# Side-chain swaps in a minibinder for a DUF4174 protein

The starting design is a 72-residue minibinder that rests its second and third helices and its closing loop against a DUF4174 domain-containing protein from Pseudomonadota. All structures and changes in binding described here are computed, not measured.

Target: MYKLYMKKISTFLMISFMSISMSYASEKIILEDYINSFAWEKRIVLFISKSKYVYFINETDNFFKKNKCENDNRNLKYIRIVGDEVKKYNISEKFKNKYGMWLIGYDGQIKSYSSDISLLKEIYNIVDKMPLRKEEIIKQKIKCN

Starting design: EEVNLDGLEDRVRELVQEGKPLDALAYFKRAALIIKAEMKEAGLSERETRNEVASRTARAYNYLNEQGFDPF

Predicted complex (target, then binder):
Amino acid sequence: MYKLYMKKISTFLMISFMSISMSYASEKIILEDYINSFAWEKRIVLFISKSKYVYFINETDNFFKKNKCENDNRNLKYIRIVGDEVKKYNISEKFKNKYGMWLIGYDGQIKSYSSDISLLKEIYNIVDKMPLRKEEIIKQKIKCN
Amino acid sequence: EEVNLDGLEDRVRELVQEGKPLDALAYFKRAALIIKAEMKEAGLSERETRNEVASRTARAYNYLNEQGFDPF
Repeated sequence: MYKLYMKKISTFLMISFMSISMSYASEKIILEDYINSFAWEKRIVLFISKSKYVYFINETDNFFKKNKCENDNRNLKYIRIVGDEVKKYNISEKFKNKYGMWLIGYDGQIKSYSSDISLLKEIYNIVDKMPLRKEEIIKQKIKCN
Repeated sequence: EEVNLDGLEDRVRELVQEGKPLDALAYFKRAALIIKAEMKEAGLSERETRNEVASRTARAYNYLNEQGFDPF
């Protein structure tokens, strides 16, 4: 019992040292872990695009800039990965080599995906049908407008 | 209402059966956040925290899904 426990502690310490060493060489954000850090606090709008899709990028950026209150009211977190920014991330298989927009619920599950701008226009309709959104509306103290 | 983590599934079921499904959802979300905070304070990684929250809330989560509250 004690020998196995001490072995597990030693293994943990070795893993920690290797992680520190890897940090000095190169650091990437594990995208799924970053998304999961918001679980039950935020709904996620994940946007992954190439730099050439200027209209889609600008419309998405403007949506989050101009509708801050409505987005905050729904606990929407914008995660933007455009062009060379993709190199900053280790991207899990569910998002790898895909471009577009995902809506991710409080439970970390993908609720909607689109490769074009159509999801951006439907975000509020989708969120406002969620059962926890109905509860939030009843308890909401801050109103936009 | 104060959350009792040991009775999470029972309280969620009770609230739904009383015709208070929105209160059940709010109770569940508070429970998930409490577990998340406890695991992060204990030093678990983001992945370990997510797995532990999912494990400890699984029965209540599945019940809520069965009742039609799937999209959170």

Binder helix 2 lies across target W40 and the target helix bearing P131, L132 and E135. Helix 3 meets target D33, N36, S37 and D107, and the closing loop reaches target Y106 and M130. Each round alters one binder residue in the incumbent, the best design so far.

1. What does E46T do in helix 3, where the glutamate lies against target D33 and S37? Predicted binding is improved, and this variant becomes the incumbent. T46 keeps the S37 contact, and binder R47 now settles against D33. Removing a negative charge beside the target's aspartate probably helps.

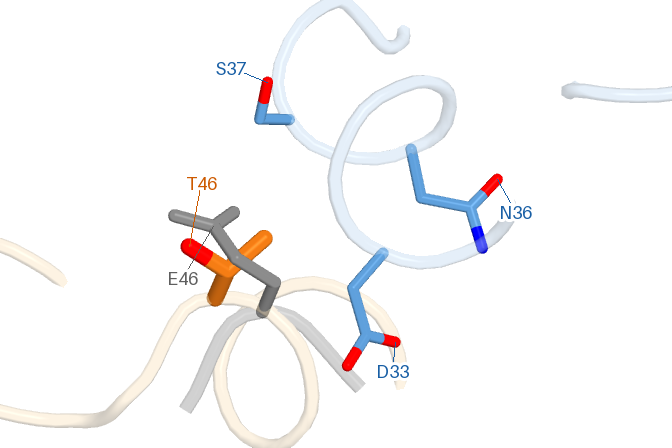
E46T beside target D33, N36 and S37, with the old side chain gray, the new one orange and target residues blue. Throughout, dashed lines are the polar contacts of just the one model drawn; the text follows the consensus of the predictions, so the two can differ.

2. Loop residue F69 only grazes target P131 in the incumbent, so how does F69L fare? The modelled interaction gets much weaker. Leucine also grazes P131, but binder Y61 loses its packing against target W40 and D107, and contacts shift around binder T46 and R47. The phenyl ring may help hold other interface residues in place.

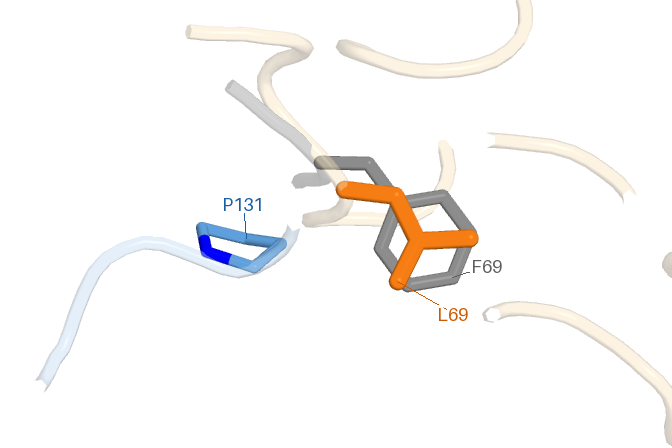
F69L with target P131.

3. What follows from R47Y, which replaces a helix 3 arginine that rests on target D33 and forms a salt bridge with it? Predicted affinity falls sharply. Tyrosine makes only glancing contact with D33. The lost bridge need not be the cause, since a bulky, rigid ring may itself fit this site poorly.

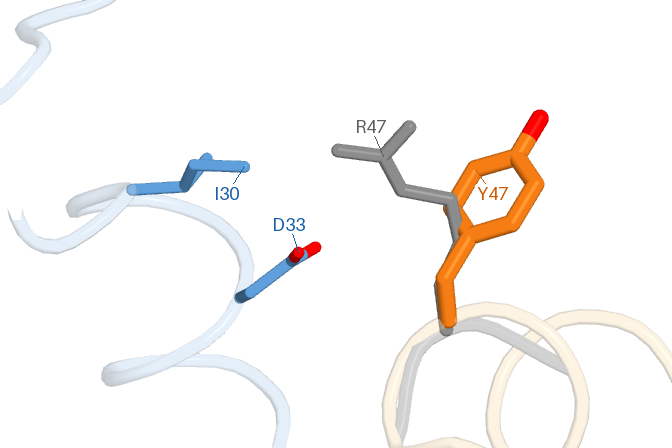
R47Y with target I30 and D33.

4. In helix 2, L22 leans on target E135; what happens with L22K? The swap is expected to reduce affinity greatly. The lysine forms no salt bridge with E135 and merely brushes target P131 and K134. It likely trades useful packing for a positive charge near the target's own lysine.

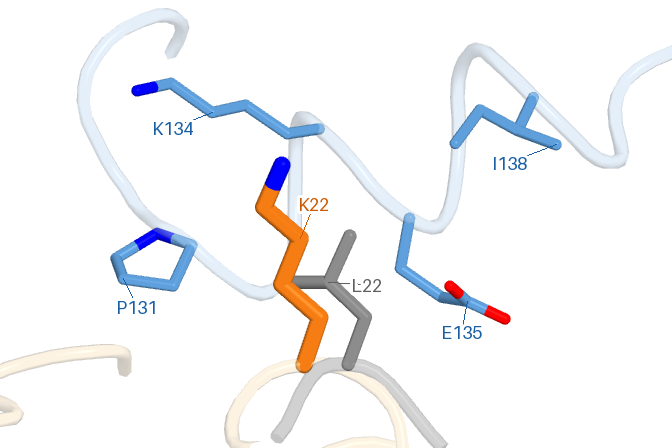
L22K with target P131, K134, E135 and I138.

5. How does A32F play out where the helix 2 alanine sits against target W40? Predicted binding is severely reduced. The binder can no longer be placed with confidence, so its new contacts are unknown. A plausible reading is that the space beside W40 admits a methyl group but not a ring.

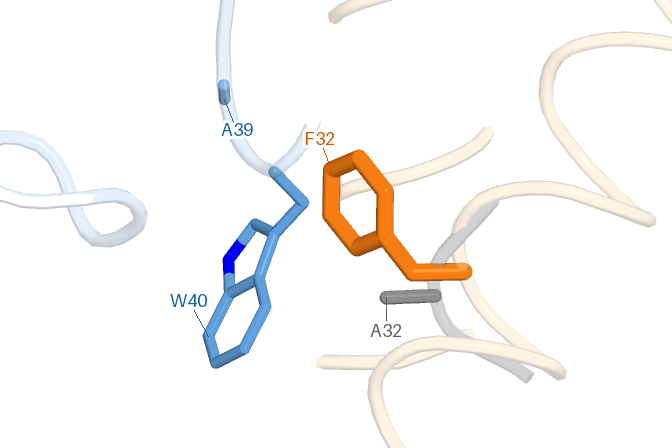
A32F with target A39 and W40.

6. The next binder residue, L33, also touches target W40, so what comes of L33R? The modelled interaction gets weaker. Arginine still lies against W40, but binder R30 now sits near the like-charged target K139, and binder D70 loses a salt bridge to target K111. A nonpolar side chain probably suits the tryptophan's surroundings better.

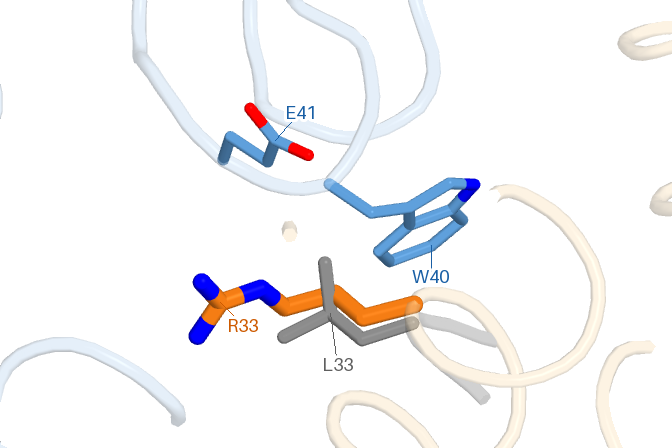
L33R with target W40 and E41.

7. What is the effect of R50P, at a helix 3 arginine that contacts target N36 and hydrogen-bonds to the backbone of target D107? Predicted affinity falls steeply. The binder shifts, P50 meets target M6, and binder T46 leaves target S37. Proline lacks the backbone hydrogen that a helix relies on and likely distorts this one.

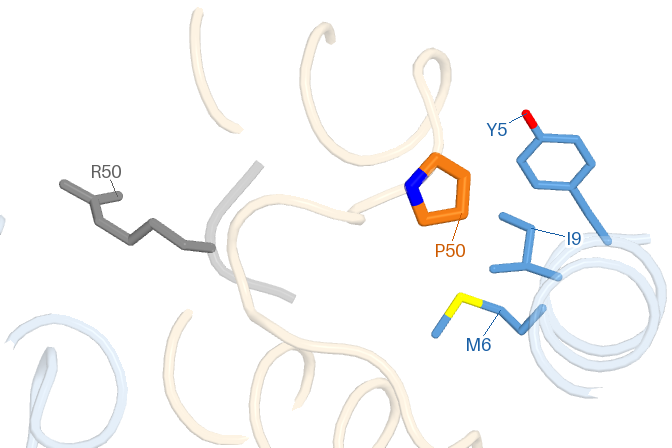
R50P with target Y5, M6 and I9, the old binder overlaid on the new pose.

8. K36 in helix 2 hydrogen-bonds to the backbone of target S37 and A39 and forms a salt bridge with target E41. Where does K36V leave the design? A large reduction in affinity is expected. Valine finds no lasting contact with the target, and binder R47 loses its packing on target D33. A short, uncharged side chain presumably cannot replace the lysine's polar bonds.

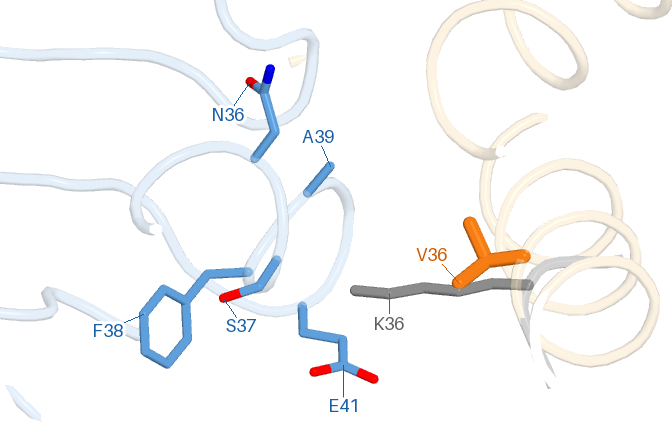
K36V with target N36, S37, F38, A39 and E41.

9. What about P71N, at a loop proline that only skims target W40, Y106 and L132? Predicted affinity rises, and the swap joins E46T in the incumbent. N71 nestles against target M130, although binder D70 loses its salt bridge to target K111. Without proline's constraint, the loop may settle more comfortably.

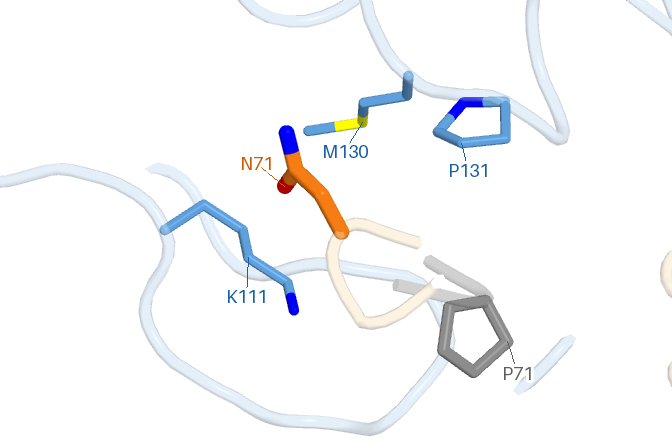
P71N with target K111, M130 and P131, the old binder overlaid on the new pose.

10. With the loop changed and binder L33 still against target W40, how does L33R do now? Predicted binding is again reduced. Arginine keeps the W40 contact and nothing else changes, so the contacts do not explain the result. The repeat suggests a cost in the arginine itself rather than in the side effects of round 6.

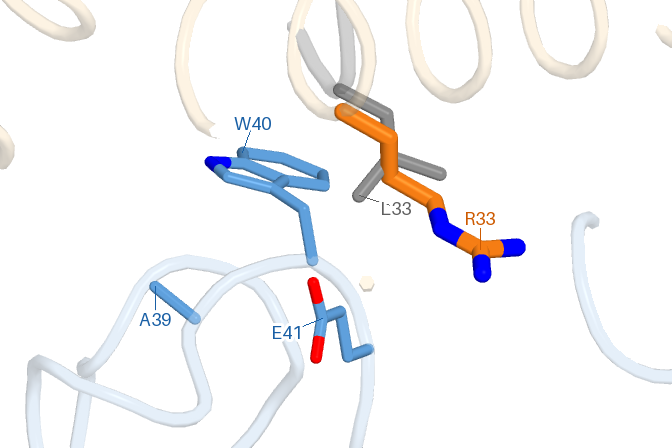
L33R with target A39, W40 and E41.

11. Loop residue D70 now lightly touches target D107 and K111; what does D70Q bring? Predicted binding is essentially unchanged, and the incumbent stays. Glutamine holds no steady contact with the target, and binder F72 loses a backbone hydrogen bond to target R43. Position 70 seems to contribute little in this version of the loop.

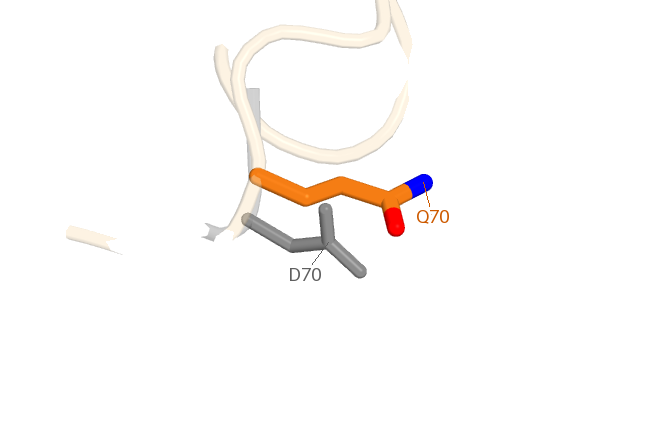
D70Q, with no target residue near enough to be drawn.

12. How does the design respond to Y61H, where the helix 3 tyrosine presses on target W40 and D107 and hydrogen-bonds to the latter? The modelled interaction gets weaker. Histidine scarcely reaches either residue, and the hydrogen bond is gone. The smaller ring is probably too short to span the gap.

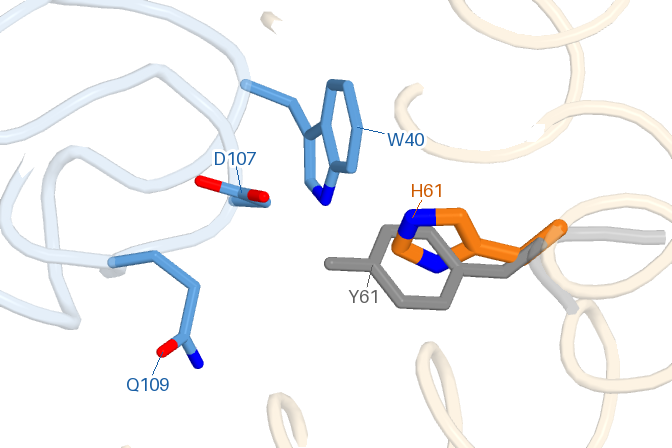
Y61H with target W40, D107 and Q109.

13. What happens when K36R replaces the lysine that bonds to target S37, A39 and E41 with another positive residue? Predicted affinity falls a long way. Arginine lies against E41 and keeps both the salt bridge and the S37 backbone bond, but loses the bond to A39. Charge alone appears insufficient, and lysine's compact tip may fit these partners better than a broad guanidinium group.

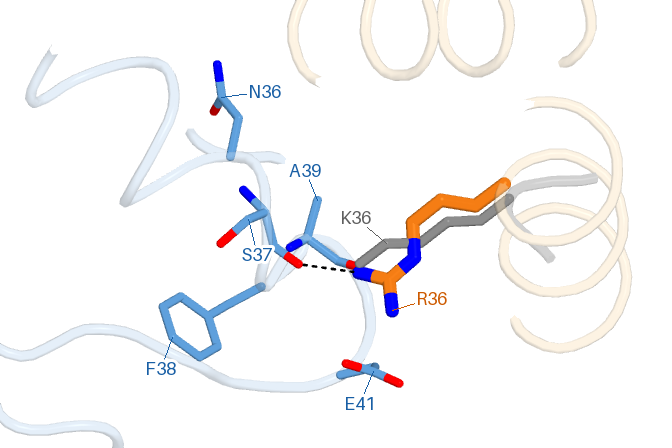
K36R with target N36, S37, F38, A39 and E41.

14. Binder R50 now rests only on target N36, so what does R50F do? The swap is expected to enhance affinity, and it enters the incumbent alongside E46T/P71N. Phenylalanine covers both N36 and target A39. The ring likely adds packing while, unlike proline, leaving the helix intact.

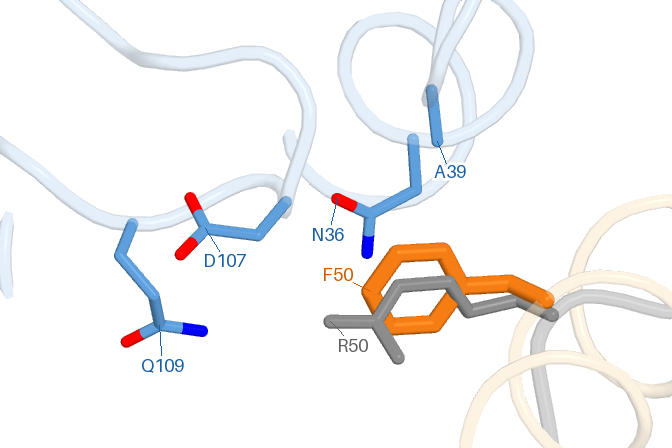
R50F with target N36, A39, D107 and Q109.

15. What comes of R47A, given that the arginine still lies on target D33 and pairs with its charge? Predicted affinity holds about level, and the incumbent keeps R47. Alanine hardly contacts D33, so the salt bridge seems dispensable. That points to tyrosine's bulk as the trouble in round 3, though the surrounding design has since changed.

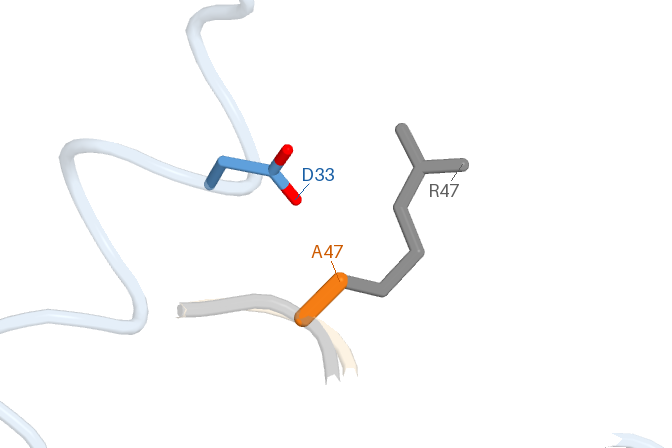
R47A with target D33, the old binder overlaid on the new pose.

16. How does K36L fare in place of the lysine's bonds to target S37, A39 and E41? Predicted binding is reduced. Leucine only brushes A39 and E41, and binder L22 comes away from target E135. Binder K40 picks up a salt bridge with E41, which may partly offset the missing bonds.

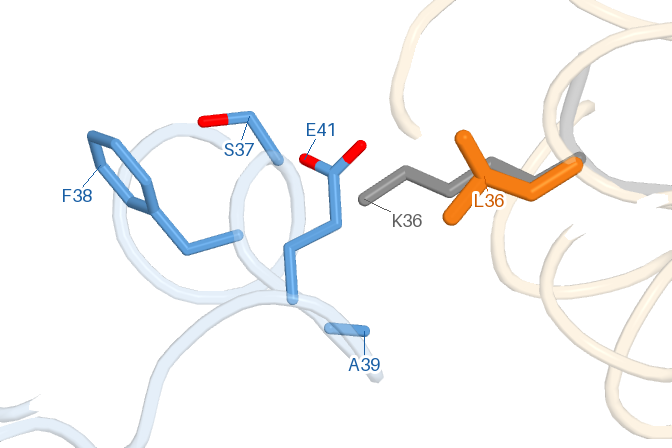
K36L with target S37, F38, A39 and E41.

The best design in the series is E46T/R50F/P71N. Its predicted binding is far stronger than that of the starting design, and its interface is modelled with confidence.

Final design: EEVNLDGLEDRVRELVQEGKPLDALAYFKRAALIIKAEMKEAGLSTRETFNEVASRTARAYNYLNEQGFDNF

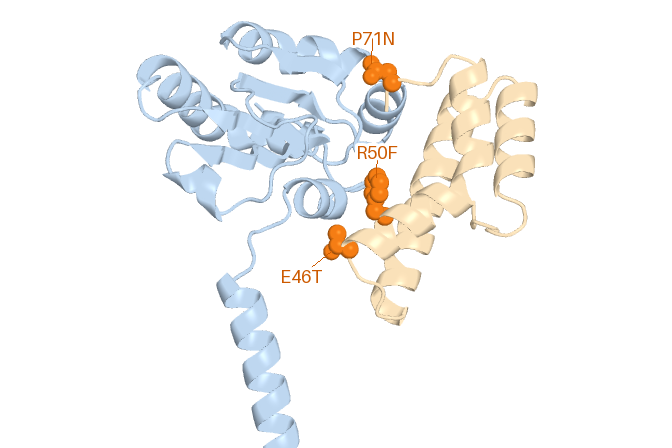
The whole final complex, with the target pale blue, the binder pale orange and the side chains of E46T/R50F/P71N as orange spheres.

The predictions favor a close, largely nonpolar fit around target W40, supplied by binder F28, A32, L33, Y61 and F72. They prefer a small residue at 32, leucine over arginine at 33, and a tyrosine at 61 that can hydrogen-bond to target D107. The key polar anchor is binder K36, bonded to target S37, A39 and E41, where valine, leucine and even arginine fall short.

Along target M130 to E136, the predictions favor leucine at binder position 22, phenylalanine at 69 and asparagine over proline at 71. Binder L25, A26 and K29 also meet this stretch but, like F28 and F72, are not varied here. In helix 3, neutral threonine is preferred at 46 and an aromatic ring at 50, while the charges at 47 and at loop position 70 appear optional. The modelled results argue against bulky rings at 32 or 47, positive charges at 22 or 33, smaller replacements for the rings at 61 or 69, and proline at 50.